Biochemist: This site on a glutaredoxin family protein from Burkholderiales mixes charged side chains, hydrophobic patches and exposed backbone, so a nanobody has to satisfy polar groups while covering nonpolar ones.

The target sequence is MTSAEASARPGKRWREWLALALAAGVGWGASQFWGARQAEQARAELAARARPGEILMFSATWCGVCKQAHRWLQEAGVPYLACEVDVDPQCRERWQALGGGGTPLFLVKGQTVLGFRPERLAEALKDAGAAPR

The starting nanobody is QVQLQESGGGLVQAGGSLRLSCAASGRLFSTYIIGWFRQAPGTEREFVAAIKVSDGTTYYADSVKGRFTISIDKAKNTVYLQMNSLKPEDTAVYYCAAIDIRPLRPSFDYWGQGTQVTVSS

Predicted structure:
């Protein structure tokens, strides 16, 4: 009566671990695939919808995330304006009046987006078009 | 186009209170933020508080949080700054400004003429 306590059959236990590992791997892979697809959708929507003068980026000359945002927007062909809160007093005053709190801060047709989040920029463009009359 | 006129400044003892008013003539578009700035002699102009016309969202400088309250009365086209627990460091000329949050040019930075606030120790 030692077989029940001494060992599980190797085929049953390792198959359960393989199934868990496979499910975790599929879940991880699906998550990564959906994230990449959402980023491409945001890129395509911004490139198609954004018009000159609709996106203003409050940036700072020392800000690494701001440099990443500049590169991404330029490579995507998204029209935007930027100003530097650390060297332009008028830029800084506008940034502060919008809550400040960090860079980059995006102003998109009257809505603010803190940080560089392309999906939120695309959502802001859509929601501004749906605003009540 | 909007014109702004501040009022309510004056002399007050430390620990006292004062209420500033910013009366707007002309349209306050929902895209405006109305703000208060202050400047003491020999210093750079400093942000104090702001309110979004569209939904009443408020922002405060850290130096005034908990002591100052900004509000808007849309029917009177007027923004108020209630200043409590005043300190000598609050002594400045206070300016009301309207800032259009659209990214377009030309600028819609409209400024009042300023009202003096003096807090005596």
């Amino acid at each position: 009566m030692t077989s029940a306590e001494a060992s599980a059959r190797p085929g049953k236990r390792w198959r359960e671990w393989l199934a868990l590992a496979l499910a975790a791997g599929v879940g991880w892979g699906a998550s990564q695939f959906w994230g990449a697809r959402q980023a491409e959708q945001a890129r395509a929507e911004l490139a198609a919808r954004a018009r000159p003068g609709e996106i203003l980026m409050f940036s700072a000359t020392w800000c690494g995330v701001c440099k990443q945002a500049h590169r991404w927007l330029q490579e995507a062909g998204v029209p935007y304006l930027a100003c530097e809160v650390d060297v332009d007093p008028q830029c800084r005053e506008r940034w502060q009046a919008l809550g400040g709190g960090g860079t980059p801060l995006f102003l998109v047709k009257g809505q603010t987006v803190l940080g560089f989040r392309p999906e939120r920029l695309a959502e802001a463009l859509k929601d501004a078009g749906a605003a009540p009359r | 186009q909007v014109q702004l006129q501040e009022s309510g400044g004056g002399l007050v003892q430390a620990g006292g209170s004062l209420r500033l008013s910013c009366a707007a003539s002309g349209r306050l578009f929902s895209t405006y933020i109305i703000g208060w700035f202050r400047q003491a002699p020999g210093t750079e102009r400093e942000f104090v508080a702001a309110i979004k016309v569209s939904d009443g969202t408020t922002y405060y400088a850290d130096s005034v949080k908990g002591r100052f309250t900004i509000s808007i009365d849309k029917a009177k086209n007027t923004v108020y700054l209630q200043m409590n627990s005043l300190k000598p460091e609050d002594t400045a000329v206070y300016y009301c400004a309207a800032i259009d949050i659209r990214p377009l040019r030309p600028s819609f930075d409209y400024w009042g003429q300023g009202t003096q606030v003096t807090v005596s120790s």

Numbering runs sequentially along each chain, with no antibody scheme. How do the two meet?

Structural biologist: All the structures are computed, and every binding verdict is derived from them rather than measured. The nanobody's framework lies against a target helix: E44 and R45 form salt bridges with target R92 and E93, F37 rests on E93, and F47 covers Q96 and A97. CDR3 reaches from target R94 and L98 toward L107 and the loop residues G53 and G110. Each design is built on the best so far, the incumbent, and compared with it.

Biochemist: What does Y59G/P103F/L104S do, across CDR2 and CDR3?

Structural biologist: It is predicted to weaken binding. Y59 covers target L98 and G99, P103 lies on G53 and E54, and L104 touches G53. The variant has no reliable pose. Removing the tyrosine ring and the leucine may cost nonpolar contact, but the substitutions cannot be judged separately.

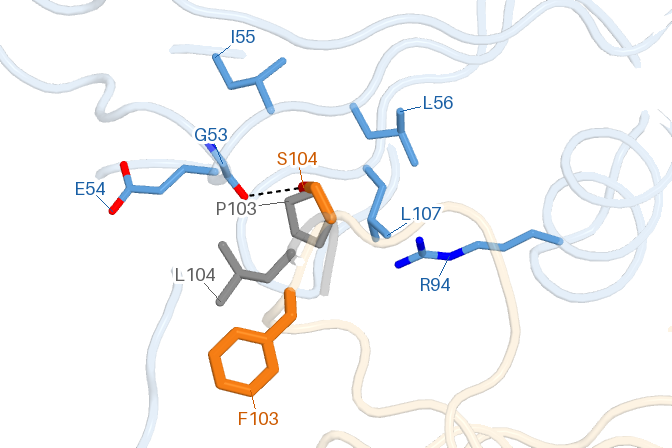
L104S and P103F near target G53, E54 and L56, with old side chains gray, new ones orange and target residues blue. Here and below, any dashes link polar atoms that lie close in one sampled model; the description keeps to bonds found in a majority of the models.

Biochemist: And K52T, in CDR2?

Structural biologist: Predicted affinity decreases. The lysine only grazes target G110, yet with threonine the nanobody cannot be placed confidently. Length or positive charge may matter here, though so faint a contact explains little.

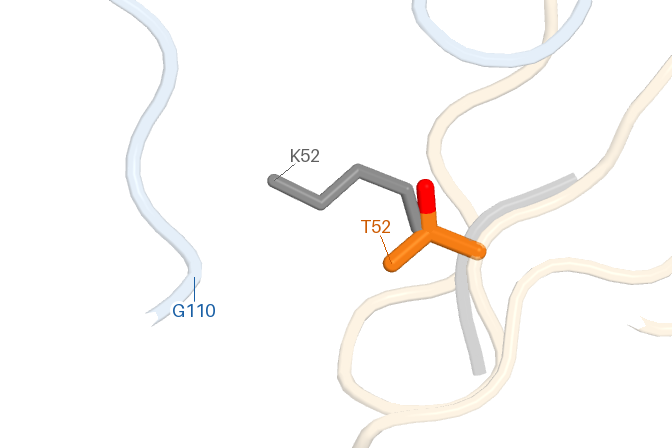
K52T beside target G110.

Biochemist: What about I33S, in CDR1?

Structural biologist: That is predicted to be harmless, with no clear gain. Isoleucine sits against target A97 and L98, whereas serine hydrogen-bonds to the backbone of A97. The polar contact seems to offset the lost packing. The starting design remains the incumbent.

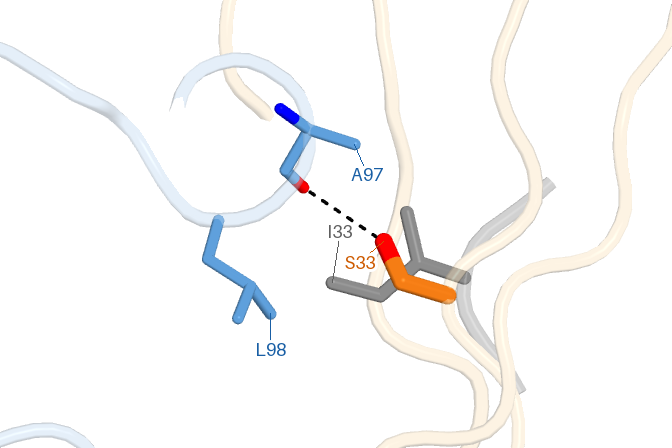
I33S beside target A97 and L98.

Biochemist: How does R102P fare in CDR3?

Structural biologist: It is predicted to weaken binding sharply. The arginine hardly touches target L107, but no dependable pose emerges with proline. Proline restricts the backbone and removes an amide hydrogen, so it may distort the loop.

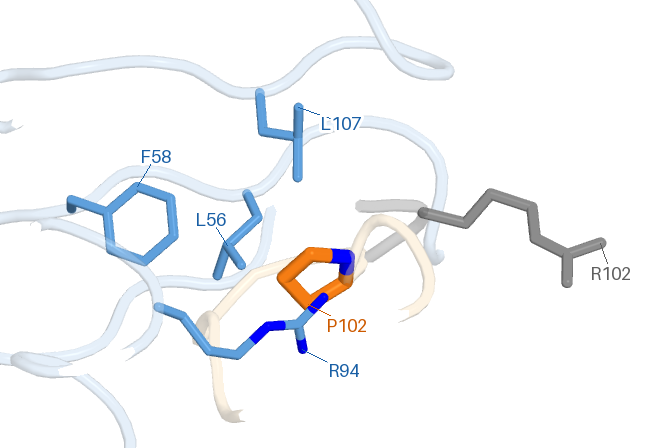
R102P superposed on the incumbent's pose, near target L56, R94 and L107.

Biochemist: And P103T, next door?

Structural biologist: Predicted affinity increases, making this the incumbent. Where proline lies on target G53 and E54, threonine's backbone hydrogen-bonds to R94. The backbone of binder I101 also bonds to R94, while R102 gains contact with target K109 and S107 with Q90, although I33 leaves A97. Without the proline ring, the loop can probably turn its carbonyls toward the arginine.

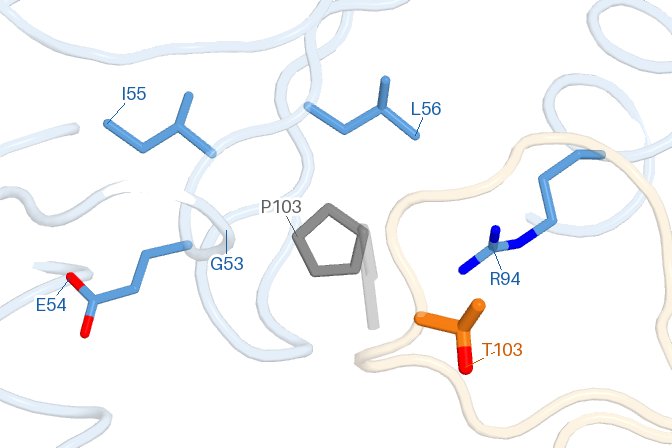
P103T with target G53, E54 and R94.

Biochemist: What happens with L104F/P106Y/S107N, further along CDR3?

Structural biologist: The combination is predicted to be very harmful. In the incumbent, L104 nestles among target G53, E54, I55, L56 and L81, with P106 against C91 and S107 against Q90. The variant finds no convincing placement. Every replacement is larger, so crowding is plausible, but no single one can be blamed.

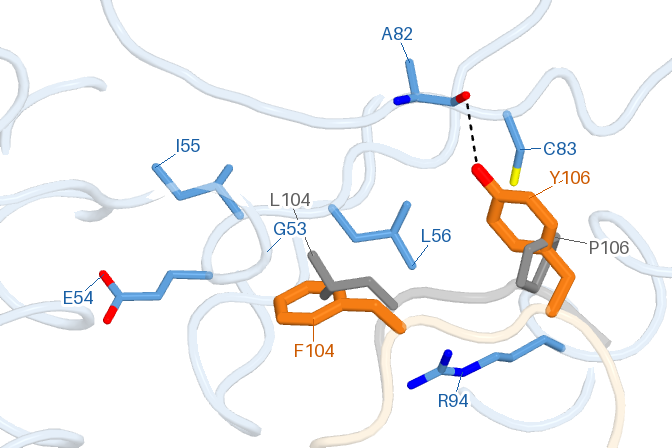
L104F and P106Y near target G53, I55, L56 and C83.

Biochemist: And D100T/I101W/L104I, in the same loop?

Structural biologist: Predicted affinity falls steeply. D100 only brushes target R94, but I101 bonds to it through the backbone and lies against L98 and G110. The variant's position is uncertain. Tryptophan may be too large, though the lost charge at 100 or the altered branching at 104 could also matter.

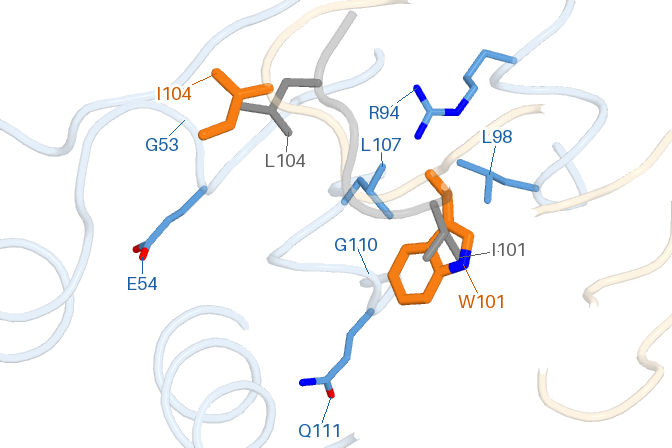
I101W and L104I superposed on the incumbent's pose, near target G53, L98 and G110.

Biochemist: Back in CDR1, what does I33V do?

Structural biologist: It is predicted to strengthen binding, and joins P103T in the incumbent. Isoleucine rests on target L98, while valine, one carbon smaller, just reaches A97. The contacts do not explain the gain, although a smaller side chain might let its neighbours settle more closely.

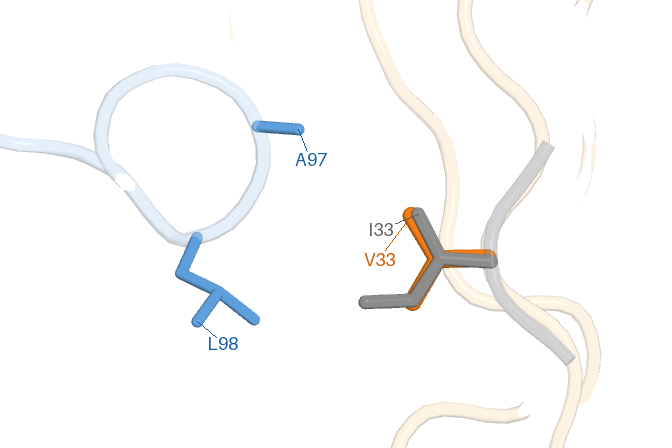
I33V beside target A97 and L98.

Biochemist: What about R102F, in CDR3?

Structural biologist: A large drop in affinity is predicted. The arginine skims target K109 and G110, and the phenylalanine variant has no trustworthy pose. In this background the loop may accommodate a rigid ring poorly, but those light contacts offer no firm reason.

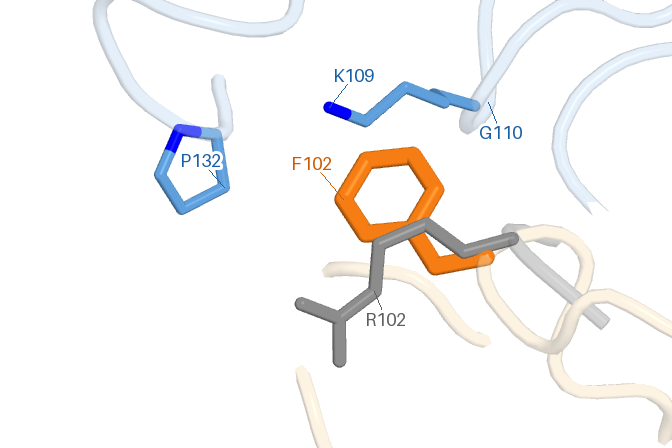
R102F superposed on the incumbent's pose, near target K109, G110 and P132.

Biochemist: And A50E/I101Y/R105I, spanning CDR2 and CDR3?

Structural biologist: Together they are predicted to weaken binding greatly. A50 sits against target A97, I101 against L98 and G110, and the backbones of I101 and R105 both bond to R94. No clear pose remains. A charge beside A97, a bulky ring at 101 or branching at 105 could each be responsible.

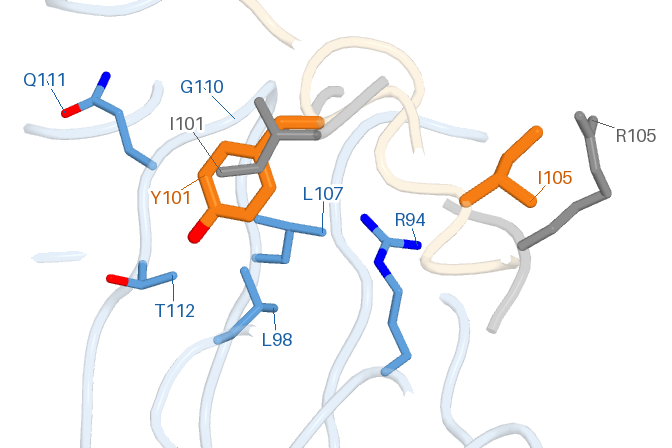
I101Y and R105I superposed on the incumbent's pose, near target R94, L98 and G110.

Biochemist: What does I101E do alone?

Structural biologist: Predicted affinity decreases markedly. Glutamate keeps the backbone bond to target R94 and the contact with G110, but loses L98. This suggests that the hydrophobic side chain matters in its own right: a carboxylate is costly to bury beside leucine, even with an arginine nearby.

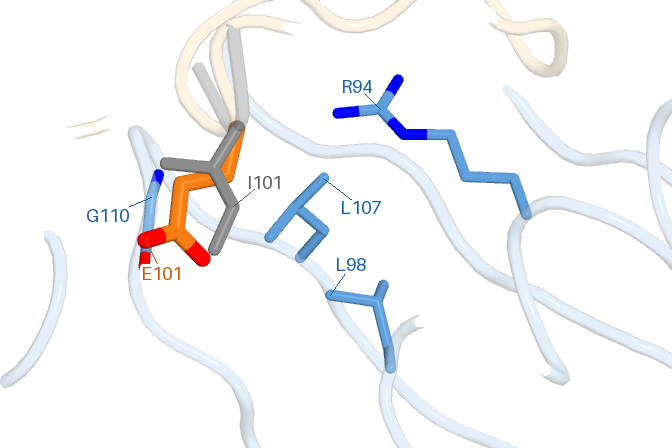
I101E among target R94, L98, L107 and G110.

Biochemist: How about T31M/V33F/I101V, in CDR1 and CDR3?

Structural biologist: That design is predicted to be strongly harmful. The nanobody adopts a different pose, with F33 against target P52, P79, Y80 and L81 instead of near A97. M31 lacks threonine's light touch on P132, and V101 loses R94, L98 and G110; neither holds any steady contact. The ring may not fit the original site, but that substitution is not isolated.

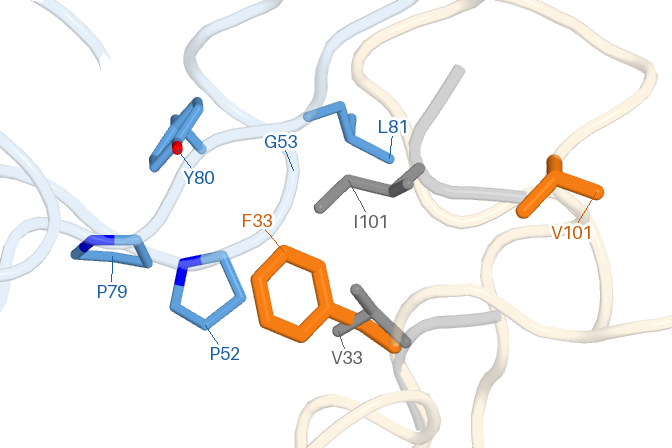
V33F and I101V with target P52, P79, Y80 and L81, the incumbent overlaid on the variant's pose.

Biochemist: And T103P, restoring the CDR3 proline?

Structural biologist: It is predicted to weaken binding. Proline only brushes target G53 and L107, and the backbone bonds from binder positions 101 and 103 to R94 disappear. L104 also leaves target I55, and P106 leaves C91. Closer contact of V33 with A97 and of I101 with L107 apparently cannot compensate. This supports the idea that proline constrains the loop unfavorably, and threonine stays.

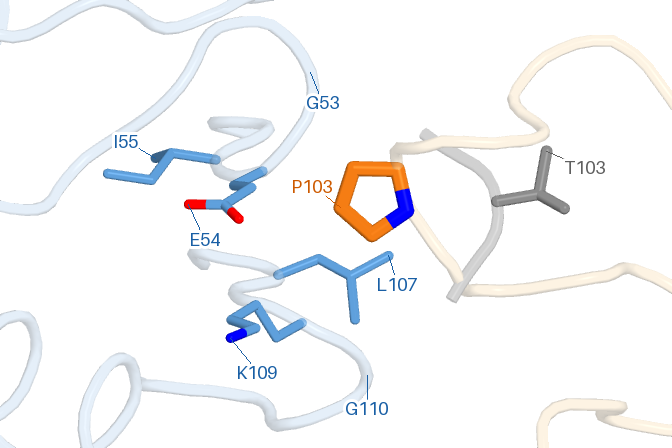
T103P near target G53, E54 and L107.

Biochemist: What happens with K52R/R102F/L104A, in CDR2 and CDR3?

Structural biologist: This set is predicted to be helpful, and the whole of it enters the incumbent. K52 has no steady contact at this stage, whereas R52 hydrogen-bonds to the backbone of target G110. F102 lies against K109, which arginine only skims. A104 gives up much of leucine's packing, but keeps G53 and L56 and forms a backbone-to-backbone bond with G53. Binder I101 loses its bond to R94 while D100 gains one. V33 and I101 also settle onto target A97 and L107 respectively, and P106 leaves C91.

Since R102F alone is predicted to be very harmful, its partners matter. Alanine may let the loop approach more closely, or arginine may secure it from the side, but the credit cannot be divided.

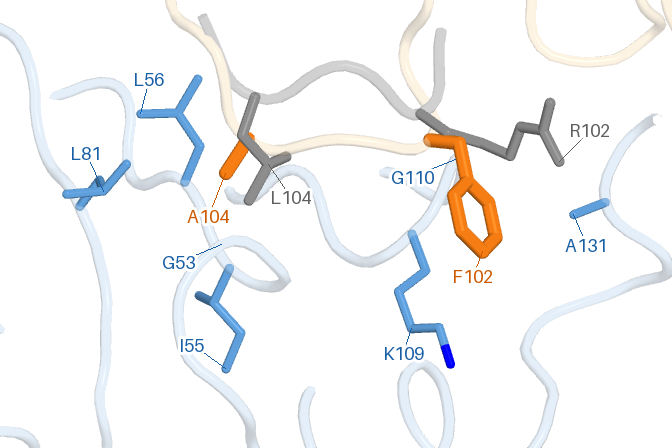
L104A and R102F with target G53, L56, K109 and G110.

Biochemist: What about F108I, toward the end of CDR3?

Structural biologist: Predicted affinity drops sharply. F108 has no lasting contact with the target, yet the isoleucine variant cannot be positioned reliably. Lost target contacts therefore do not explain it; the ring may support CDR3 from within the nanobody.

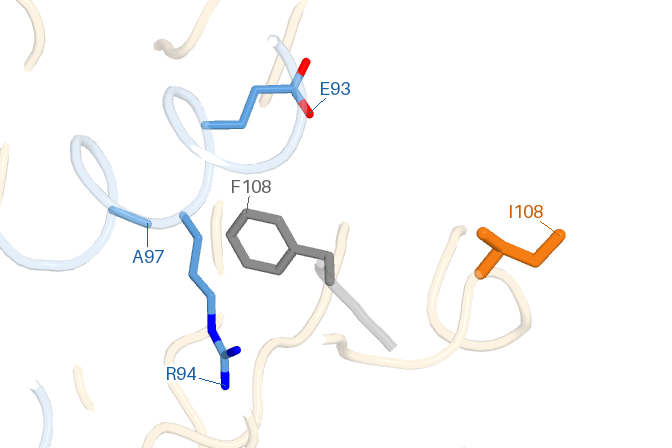
F108I superposed on the incumbent's pose, near target E93, R94 and A97.

Biochemist: And T31N, in CDR1?

Structural biologist: It is predicted to weaken binding substantially. Threonine lightly touches target P132, while asparagine makes no steady contact. Binder F102 now meets P132, and I101 loses L98. That same loss accompanies I101E, so an indirect shift of CDR3 may be the cause.

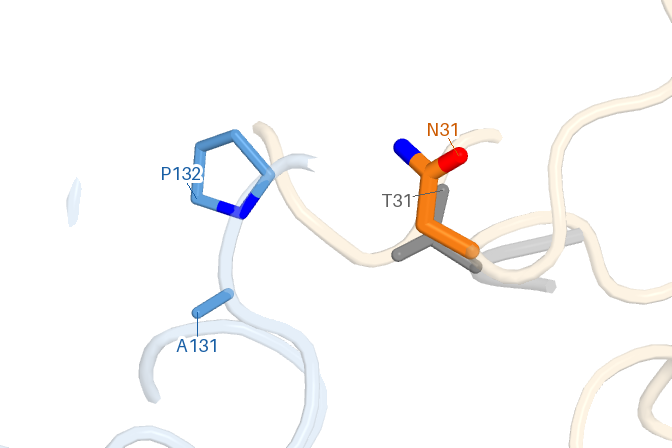
T31N near target A131 and P132.

Biochemist: Which design comes out best overall?

Structural biologist: The one carrying I33V/K52R/R102F/P103T/L104A. It is predicted to bind far more strongly than the start, although its modelled interface is only moderately confident.

Its sequence is QVQLQESGGGLVQAGGSLRLSCAASGRLFSTYVIGWFRQAPGTEREFVAAIRVSDGTTYYADSVKGRFTISIDKAKNTVYLQMNSLKPEDTAVYYCAAIDIFTARPSFDYWGQGTQVTVSS

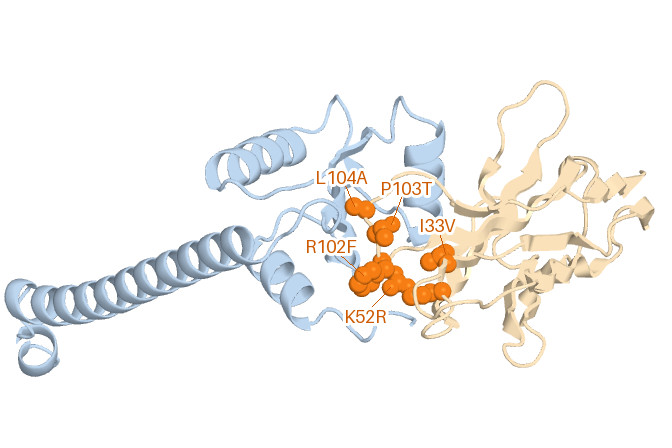
The final complex, with the target pale blue, the nanobody pale orange and side chains that differ from the start as orange spheres.

Biochemist: So what does this target want from a binder?

Structural biologist: The predictions favor a hydrophobic anchor surrounded by backbone hydrogen bonds. Binder I101 covers target L98 and L107 and pairs with the backbone of G110, while the backbones of D100 and T103 engage R94. Position 103 does better with threonine than proline, and position 33 with a compact valine against A97. Arginine at 52, phenylalanine at 102 and alanine at 104, meeting target G110, K109 and G53 respectively, are favored as a set.

Along the helix, the best design retains the E44 and R45 salt bridges, aromatic F37, F47 and Y59, small A50 and aliphatic I99, though none is tested alone. The predictions argue against a carboxylate at 101, proline at 102 or 103, and threonine at 52, and, less certainly, against extra bulk at 33, 101 or 104. They also favor keeping T31 and F108, despite how little either touches the target.